Mutations in a minibinder against a WXG100-family protein

The target is a member of the WXG100 family, proteins of about 100 residues that carry a Trp-X-Gly motif.

Target: MWGANVEELRGLGQTLQQKADEIRTTMQNLNSQIQGVPWEGPDAQQFKGSDWPAAQTQLNNVAQTLTDAGQKATQNAQQQEQASNG
Starting minibinder: SSNPASPTELLKILLSLKDMSAEEREETVKDVIRDYEKSDPGSPESIIIEELIILIIIFAEAL

The predicted pose of the binder on its target:
């Protein structure tokens, strides 16, 4: 056994993908709020034009990494299940 | 004038979470929430600040 059973790998895969989706959803909500709030001035312009777009890029990369890890854990669970059957 | 936690400051905290230990992340999240609870919620950027704090909590849990 690879130090985890099939149920634990499947659960980890689901949790990682769920957290990636939560990050994406919160980012979408925040992006909409940033576009819509009447927050103006030099600080607002820098945040909307530079700070937030740069952070979105990094957060999207993290969310994708979590999705990929979750998919890998699910694939490993399937492979272990198939190995047990065969 | 001066704010305890600006949206830019919260973004810096968010992006630094991956470099912290689990204990530092827990302490940072608690400090961010406490500071926000003491702040004046009447500003236009308060909605952005709230959503950034939610994102900080989610991101810290994912790490």
């Amino acid at each position: 056994m690879w130090g985890a059973n099939v149920e634990e790998l499947r659960g980890l895969g689901q949790t990682l993908q769920q957290k990636a989706d939560e990050i994406r959803t919160t980012m979408q909500n925040l992006n909409s709020q940033i576009q819509g709030v009447p927050w103006e001035g030099p600080d607002a312009q820098q945040f909307k034009g530079s700070d937030w777009p740069a952070a979105q890029t990094q957060l999207n990369n993290v969310a994708q990494t979590l999705t990929d890890a979750g998919q890998k854990a699910t694939q490993n669970a399937q492979q272990q299940e198939q190995a047990s059957n065969g | 004038s001066s704010n305890p936690a600006s949206p830019t400051e919260l973004l810096k905290i968010l992006l630094s979470l991956k470099d912290m230990s689990a204990e530092e992340r827990e302490e940072t999240v608690k400090d961010v929430i406490r500071d926000y609870e003491k702040s004046d919620p009447g500003s236009p950027e308060s909605i952005i600040i709230e959503e950034l704090i939610i994102l900080i909590i989610i991101f810290a849990e994912a790490l």

The structures and the binding outcomes below were all computed, by modelling each interface and scoring it; none was measured.

1. The starting design served as the first current lead. This variant carried two mutations, tyrosine in place of Leu14 and serine in place of Glu51. Leu14, in the binder's helix 1, rested against the target's Leu59, and Glu51, in helix 3, lay against the target's Leu30. For this binder, the pair of mutations was predicted to hinder binding severely. The complex could not be modelled with confidence, so there were no new contacts to read. Tyrosine probably brought too much bulk and a polar hydroxyl to a spot where one leucine had met another, but the two changes were never separated. The current lead stayed as it was.

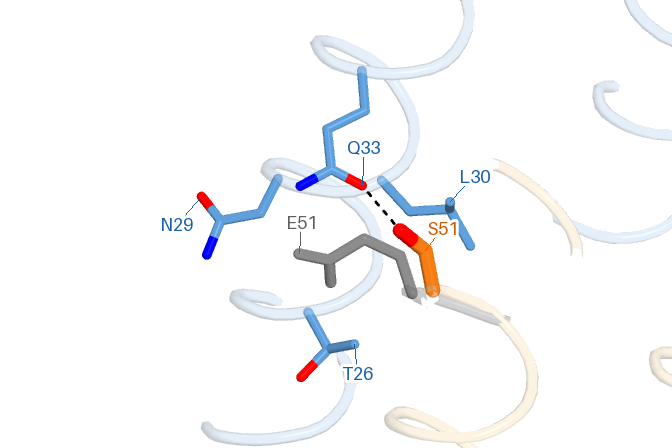
Serine in place of Glu51, with the old side chain in gray, the new one in orange and the target's Thr26, Asn29, Leu30 and Gln33 in blue. In every panel, a dashed line is a polar contact in that particular model; the description keeps to bonds found in a majority of the models.

2. The next variant put isoleucine in place of Thr8 and glutamate in place of Leu52. Thr8, in helix 1, formed a hydrogen bond with the target's Asp51. Leu52, in the middle of helix 3, touched the target's Leu30 and Phe47. Relative to the current lead, these mutations were predicted to make the binder a far poorer one. Again the model gave no trustworthy placement, so the fate of each contact is unknown. A likely reason is that glutamate put a negative charge where leucine had met two hydrophobic residues. How much the loss of threonine added cannot be told. The current lead was kept.

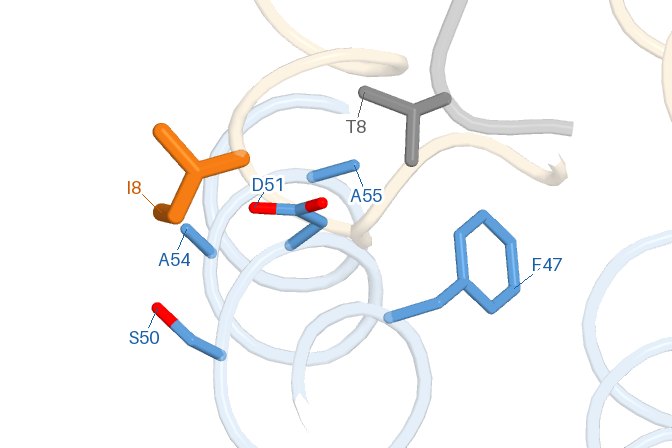
Isoleucine in place of Thr8, laid onto the earlier design's pose, with the target's Phe47, Ser50, Asp51, Ala54 and Ala55.

3. Here proline stood in place of Lys18 and isoleucine in place of Phe59. Lys18, near the end of helix 1, had no steady contact with the target. Phe59, toward the far end of helix 3, touched the target's Leu59 and Val62. On the matter of these two mutations, binding was predicted to improve. Ile59 met the target's Ile23 and Val62. Around it, the binder's Leu55 gained Leu30, Ile58 gained Lys19 and Ala62 gained Leu66, while Ile47 gave up Val37. Isoleucine, smaller than phenylalanine, probably suited this largely aliphatic patch better, though proline at 18 came along with it. This variant became the current lead.

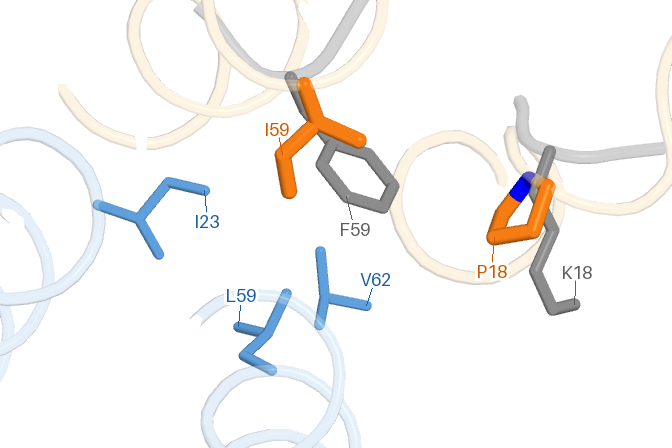
Isoleucine in place of Phe59 and proline in place of Lys18, with the target's Ile23, Leu59 and Val62.

4. Three mutations in helix 3 came next: threonine in place of Ile47, methionine in place of Ile48 and valine in place of Ile59. Ile47 touched the target's Gln33. Ile48 sat among Leu30, Ile34, Val37, Trp39 and Phe47, and Ile59 met Ile23 and Val62. With these mutations, the binder was predicted to grip the target worse. Thr47 kept Gln33, but Met48 lost Leu30 and Phe47, and Val59 lost Val62. Elsewhere, the binder's Leu15 let go of the target's Leu59, and Pro44 and Glu45 both let go of Trp39. The likely cause is this broad loss of hydrophobic contact, which cannot be pinned on one mutation. The current lead did not change.

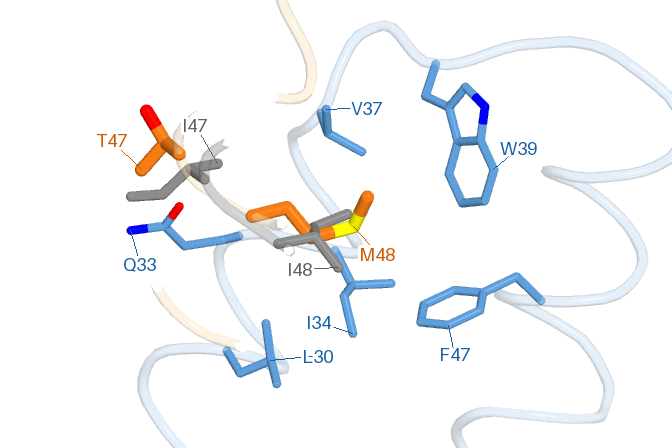
Methionine in place of Ile48 and threonine in place of Ile47, with the target's Leu30, Gln33, Ile34, Val37, Trp39 and Phe47.

5. This variant had isoleucine in place of Ala5, aspartate in place of Glu51 and lysine in place of Ile54. Ala5, in the loop before helix 1, made no steady contact. In helix 3, Glu51 lay against the target's Leu30 and Ile54 against Thr26. Now, when it came to this set of mutations, binding to the target was predicted to get better. Asp51 touched Thr26 and Leu30 and formed a hydrogen bond with Gln33. Lys54 only grazed Thr26, and Ile5 stayed out of contact. The new hydrogen bond, from an acid to a polar neighbor, is the likeliest help, but the three mutations were not tested apart. This variant became the current lead.

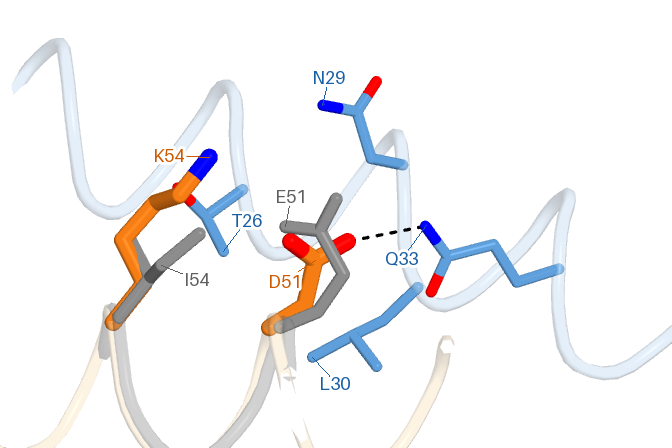
Aspartate in place of Glu51 and lysine in place of Ile54, with the target's Thr26, Asn29, Leu30 and Gln33.

6. The mutations here were threonine in place of Leu14, tryptophan in place of Leu52 and tryptophan in place of Glu61. Leu14 rested on the target's Leu59, and Leu52 touched Leu30 and Phe47. Glu61, near the end of helix 3, held a salt bridge with the target's Lys19. As for these mutations, the binder was predicted to end up binding far worse. No reliable arrangement of the complex emerged, so the new contacts are unknown. One likely cost is the salt bridge, since tryptophan has no charge to offer a lysine; the other two mutations may have done as much harm. The current lead remained in place.

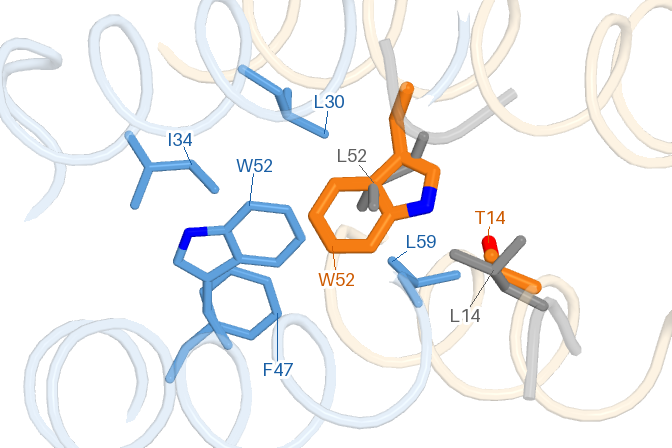
Tryptophan in place of Leu52 and threonine in place of Leu14, with the target's Leu30, Ile34, Phe47, Trp52 and Leu59.

7. Two phenylalanines were introduced into helix 1, in place of Pro7 and in place of Leu14. Pro7, at the start of the helix, touched the target's Trp39 and Phe47, and Leu14 touched Leu59. For this binder, the double mutation was predicted to hinder binding badly. The modelled complex was too uncertain to show what either ring did. Phenylalanine is as greasy as leucine, so size is the likelier problem at position 14, where tyrosine had also been part of a failing pair. Still, neither position was tested alone. The current lead carried on unchanged.

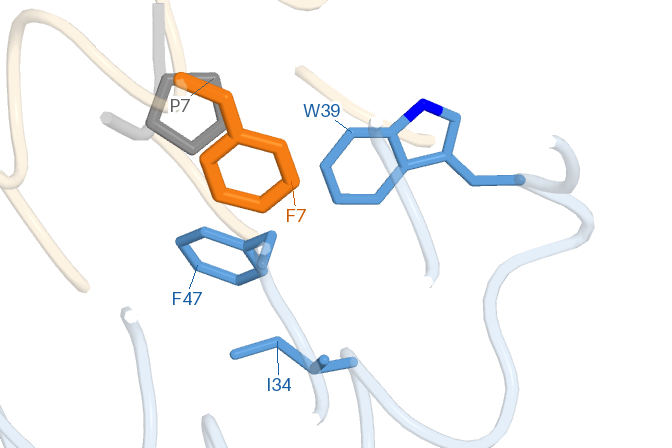
Phenylalanine in place of Pro7, with the target's Ile34, Trp39 and Phe47.

8. In helix 3, this variant had threonine in place of Ile48, tyrosine in place of Ile59 and leucine in place of Ala62. Ile48 met the target's Leu30, Ile34, Val37, Trp39 and Phe47. Ile59 met Ile23 and Val62, and Ala62 lay against Lys19 and Leu66. Relative to the current lead, the three mutations were predicted to make a much poorer binder of the target. The model could not settle on a pose. Threonine probably gave up hydrophobic surface at the best-connected position in the helix, although the larger side chains at 59 and 62 may share the blame. The current lead was retained.

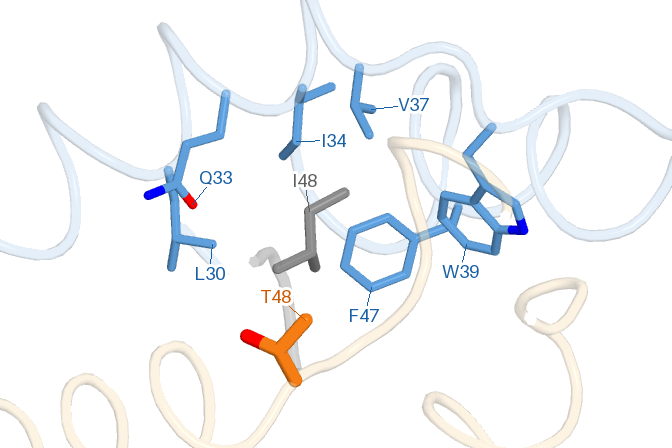
Threonine in place of Ile48, laid onto the earlier design's pose, with the target's Leu30, Gln33, Ile34, Val37, Trp39 and Phe47.

9. Methionine replaced Leu11, lysine replaced Pro44 and isoleucine replaced Leu55. Leu11, in helix 1, touched the target's Phe47, Asp51, Trp52 and Ala55. Pro44, in the loop before helix 3, sat on Pro38 and Trp39, and Leu55, in helix 3, met Ile23, Thr26 and Leu30. On the matter of these mutations, binding was predicted to suffer greatly. The resulting interface was not modelled confidently. Lysine is the most drastic change, since it set a charged chain where a compact, nonpolar ring had met a proline and a tryptophan, but its share of the loss is unknown. The current lead stood.

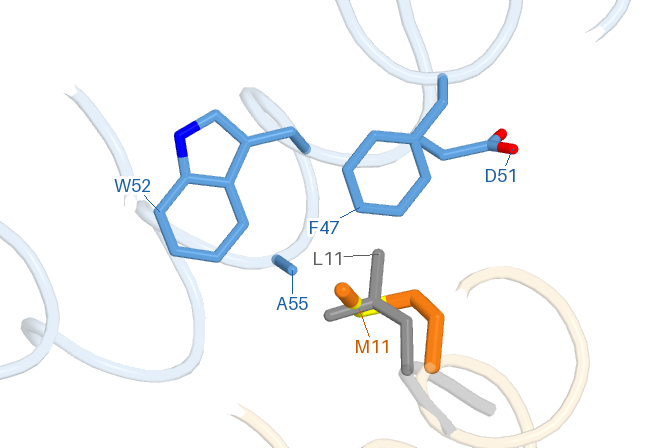
Methionine in place of Leu11, with the target's Phe47, Asp51, Trp52 and Ala55.

10. This variant had arginine in place of Lys12, alanine in place of Ser43 and proline in place of Ile47. Lys12, in helix 1, and Ser43, in the loop before helix 3, made no steady contact. Ile47, near the start of helix 3, touched the target's Gln33. With these mutations, the binder was predicted to grip the target better. Pro47 touched both Gln33 and Val37, while Arg12 and Ala43 stayed clear of the target. The added nonpolar contact with Val37 may explain the gain, though the other two mutations cannot be ruled out. This variant became the current lead.

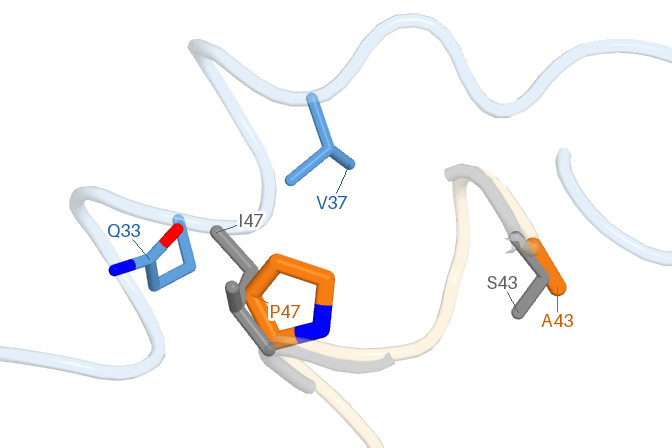
Proline in place of Ile47 and alanine in place of Ser43, with the target's Gln33 and Val37.

11. Serine in place of Pro4 and asparagine in place of Ser39 changed two loop positions, one before helix 1 and one between helices 2 and 3. Neither old residue had a steady contact with the target. Now, when it came to this pair, binding was predicted to stay about where it was. Neither new side chain reached the target, which probably explains the small effect. The current lead was kept.

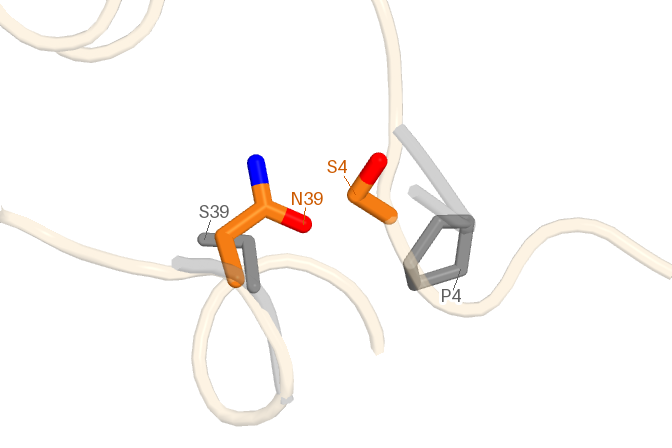
Serine in place of Pro4 and asparagine in place of Ser39, with no target residue close enough to be drawn.

12. Alanine replaced Leu10 in helix 1, while in helix 2 alanine replaced Thr28 and arginine replaced Ile33. None of the three old residues touched the target steadily. As for these mutations, the binder was predicted to end up binding about as well as before. The new residues made no steady contact either, so even a change from isoleucine to a charged arginine probably went unnoticed by the target. The current lead did not change.

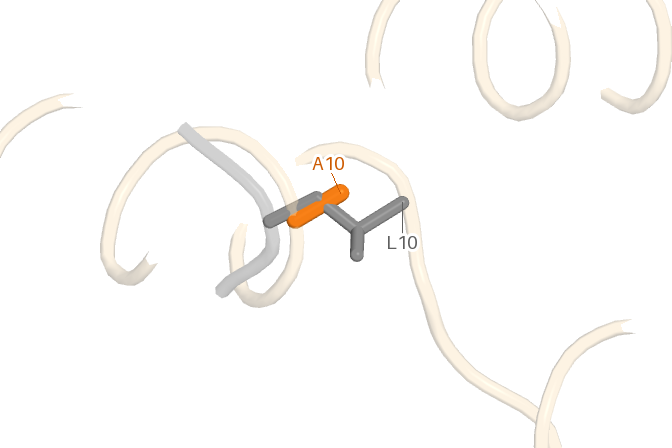
Alanine in place of Leu10, with no target residue close enough to be drawn.

13. Here tyrosine stood in place of Leu11 and glycine in place of Asp51. Leu11 touched the target's Phe47, Asp51, Trp52 and Ala55. The binder's Asp51 touched Thr26 and Leu30, and in this lead its hydrogen bond went to Asn29. For this binder, the two mutations were predicted to hinder binding. Tyr11 kept Asp51 and Ala55 but lost Phe47 and Trp52. Gly51 had only faint contact with Thr26 and Leu30, and the hydrogen bond was gone. Leu52 gained Trp52, while Leu55 exchanged Met27 for Leu30. Glycine has no side chain with which to replace aspartate's interactions, a likely part of the loss. The current lead stayed.

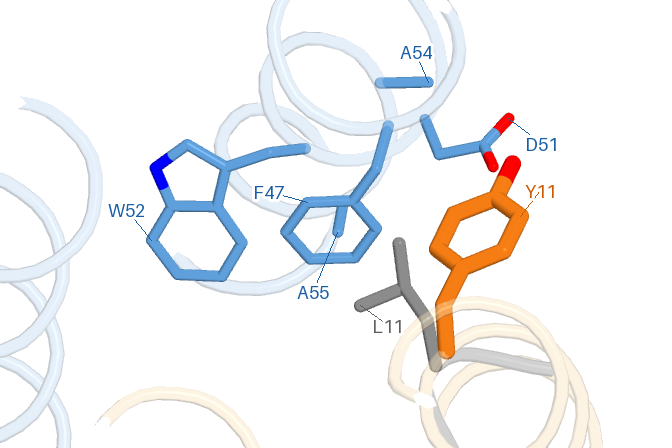
Tyrosine in place of Leu11, with the target's Phe47, Asp51, Trp52, Ala54 and Ala55.

14. This variant combined alanine in place of Leu10, asparagine in place of Gly42 and valine in place of Ile57. The old residues, in helix 1, the loop before helix 3 and helix 3 itself, had no steady contact with the target. Relative to the current lead, these mutations were predicted to make a roughly equivalent binder. All three positions remained out of contact, which is probably why so little changed. The current lead was retained.

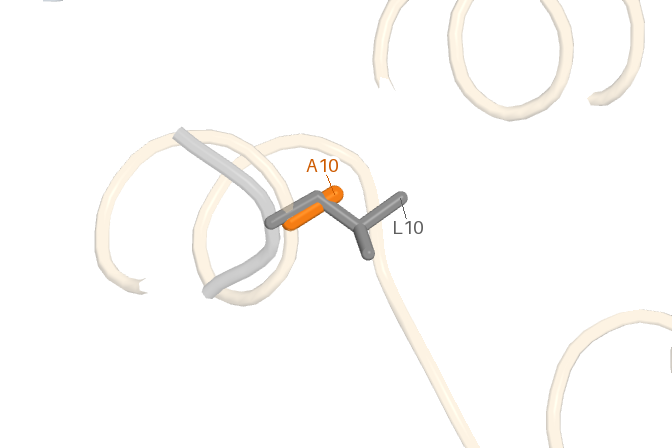
Alanine in place of Leu10, with no target residue close enough to be drawn.

15. Three mutations in helix 3 put glutamine in place of Pro47, methionine in place of Leu55 and methionine in place of Ile59. Pro47 touched the target's Gln33 and Val37, Leu55 touched Ile23, Thr26 and Met27, and Ile59 touched Ile23 and Val62. On the matter of these mutations, binding was predicted to suffer. Gln47 lost Val37, perhaps because its polar end suits a valine poorly. Both methionines kept their predecessors' contacts, yet Ile48 lost Leu30, and Asp51 and Lys54 lost Thr26. Which mutation caused those losses is unclear. The current lead remained.

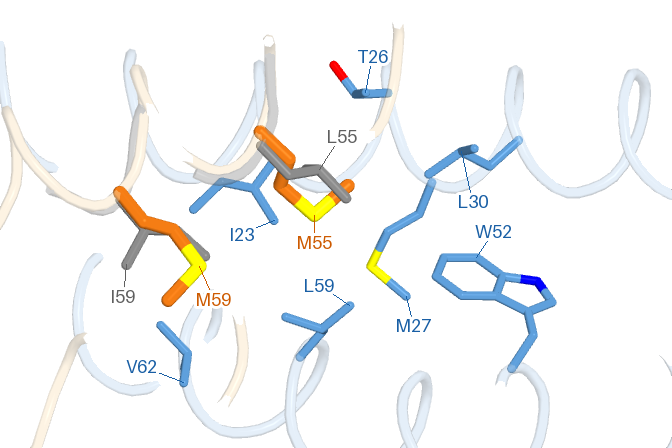
Methionine in place of Leu55 and of Ile59, with the target's Ile23, Thr26, Met27, Leu30, Trp52, Leu59 and Val62.

16. Alanine replaced Leu10 and Thr28, and valine replaced Ile53 in helix 3. None of the old residues had a steady contact with the target. With these mutations, the binder was predicted to grip the target about the same. The new residues also stayed out of contact. Lys54 lost its touch on Thr26, which suggests that this contact contributes little. The current lead was unchanged.

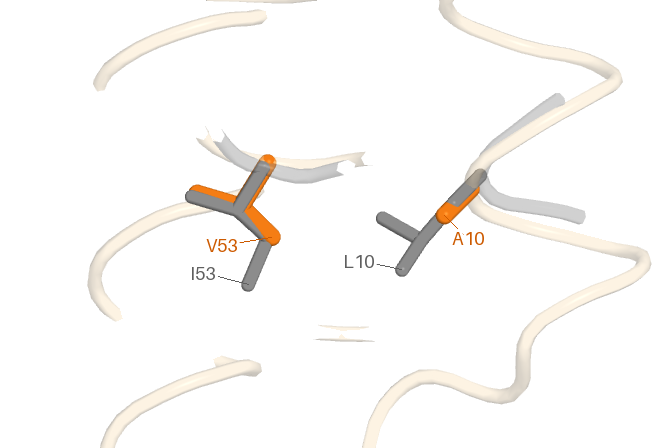
Alanine in place of Leu10 and valine in place of Ile53, with no target residue close enough to be drawn.

The best design overall was therefore the tenth variant, which carried isoleucine at 5, arginine at 12, proline at 18, alanine at 43, proline at 47, aspartate at 51, lysine at 54 and isoleucine at 59. It was predicted to bind far better than the starting design.

Final design: SSNPISPTELLRILLSLPDMSAEEREETVKDVIRDYEKSDPGAPESPIIEDLIKLIIIIAEAL

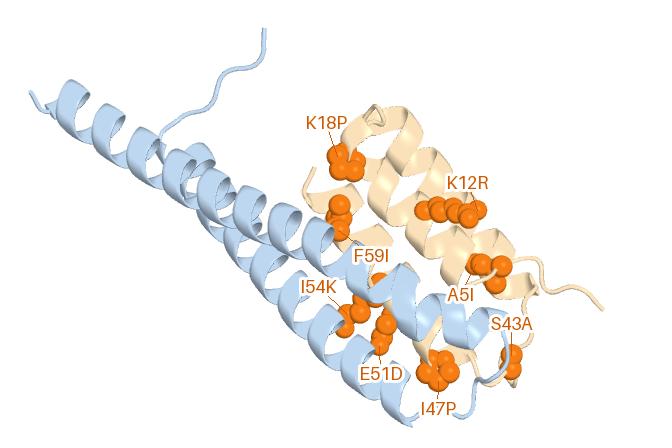
The whole final complex, with the target in pale blue, the binder in pale orange and the side chains that differ from the start as orange spheres.

What the predictions favor for this target is a largely hydrophobic binder face built from two helices. In helix 3, Ile48, Leu52, Leu55 and Ile59 cover a greasy strip of the target that includes Ile23, Leu30, Ile34, Phe47 and Val62. Aliphatic side chains of medium size served best there, and every set of mutations that replaced Ile48, Leu52 or Leu55 was predicted to lose binding. At 59, isoleucine arrived with a gain, whereas valine, tyrosine and methionine all came in losing sets. In helix 1, Leu11 and Leu14 do similar work against Trp52, Ala55 and Leu59, and no replacement at either position came with a gain.

Near the target's Val37, Pro38 and Trp39, compact nonpolar residues are favored: Pro7, Pro44 and Pro47. Two polar or charged roles also matter. An acid at 51, preferably aspartate, can hydrogen-bond with the target's polar side chains, and Glu61 can pair with Lys19. The predictions advise against charge in the greasy strip, bulky aromatics at 14, and serine or glycine at 51. Most of these lessons come from mutations made together, so they are leanings rather than proofs. Positions away from the target, such as 4, 10, 28, 33, 39, 42, 53 and 57, tolerated the changes made there and leave room to adjust other properties.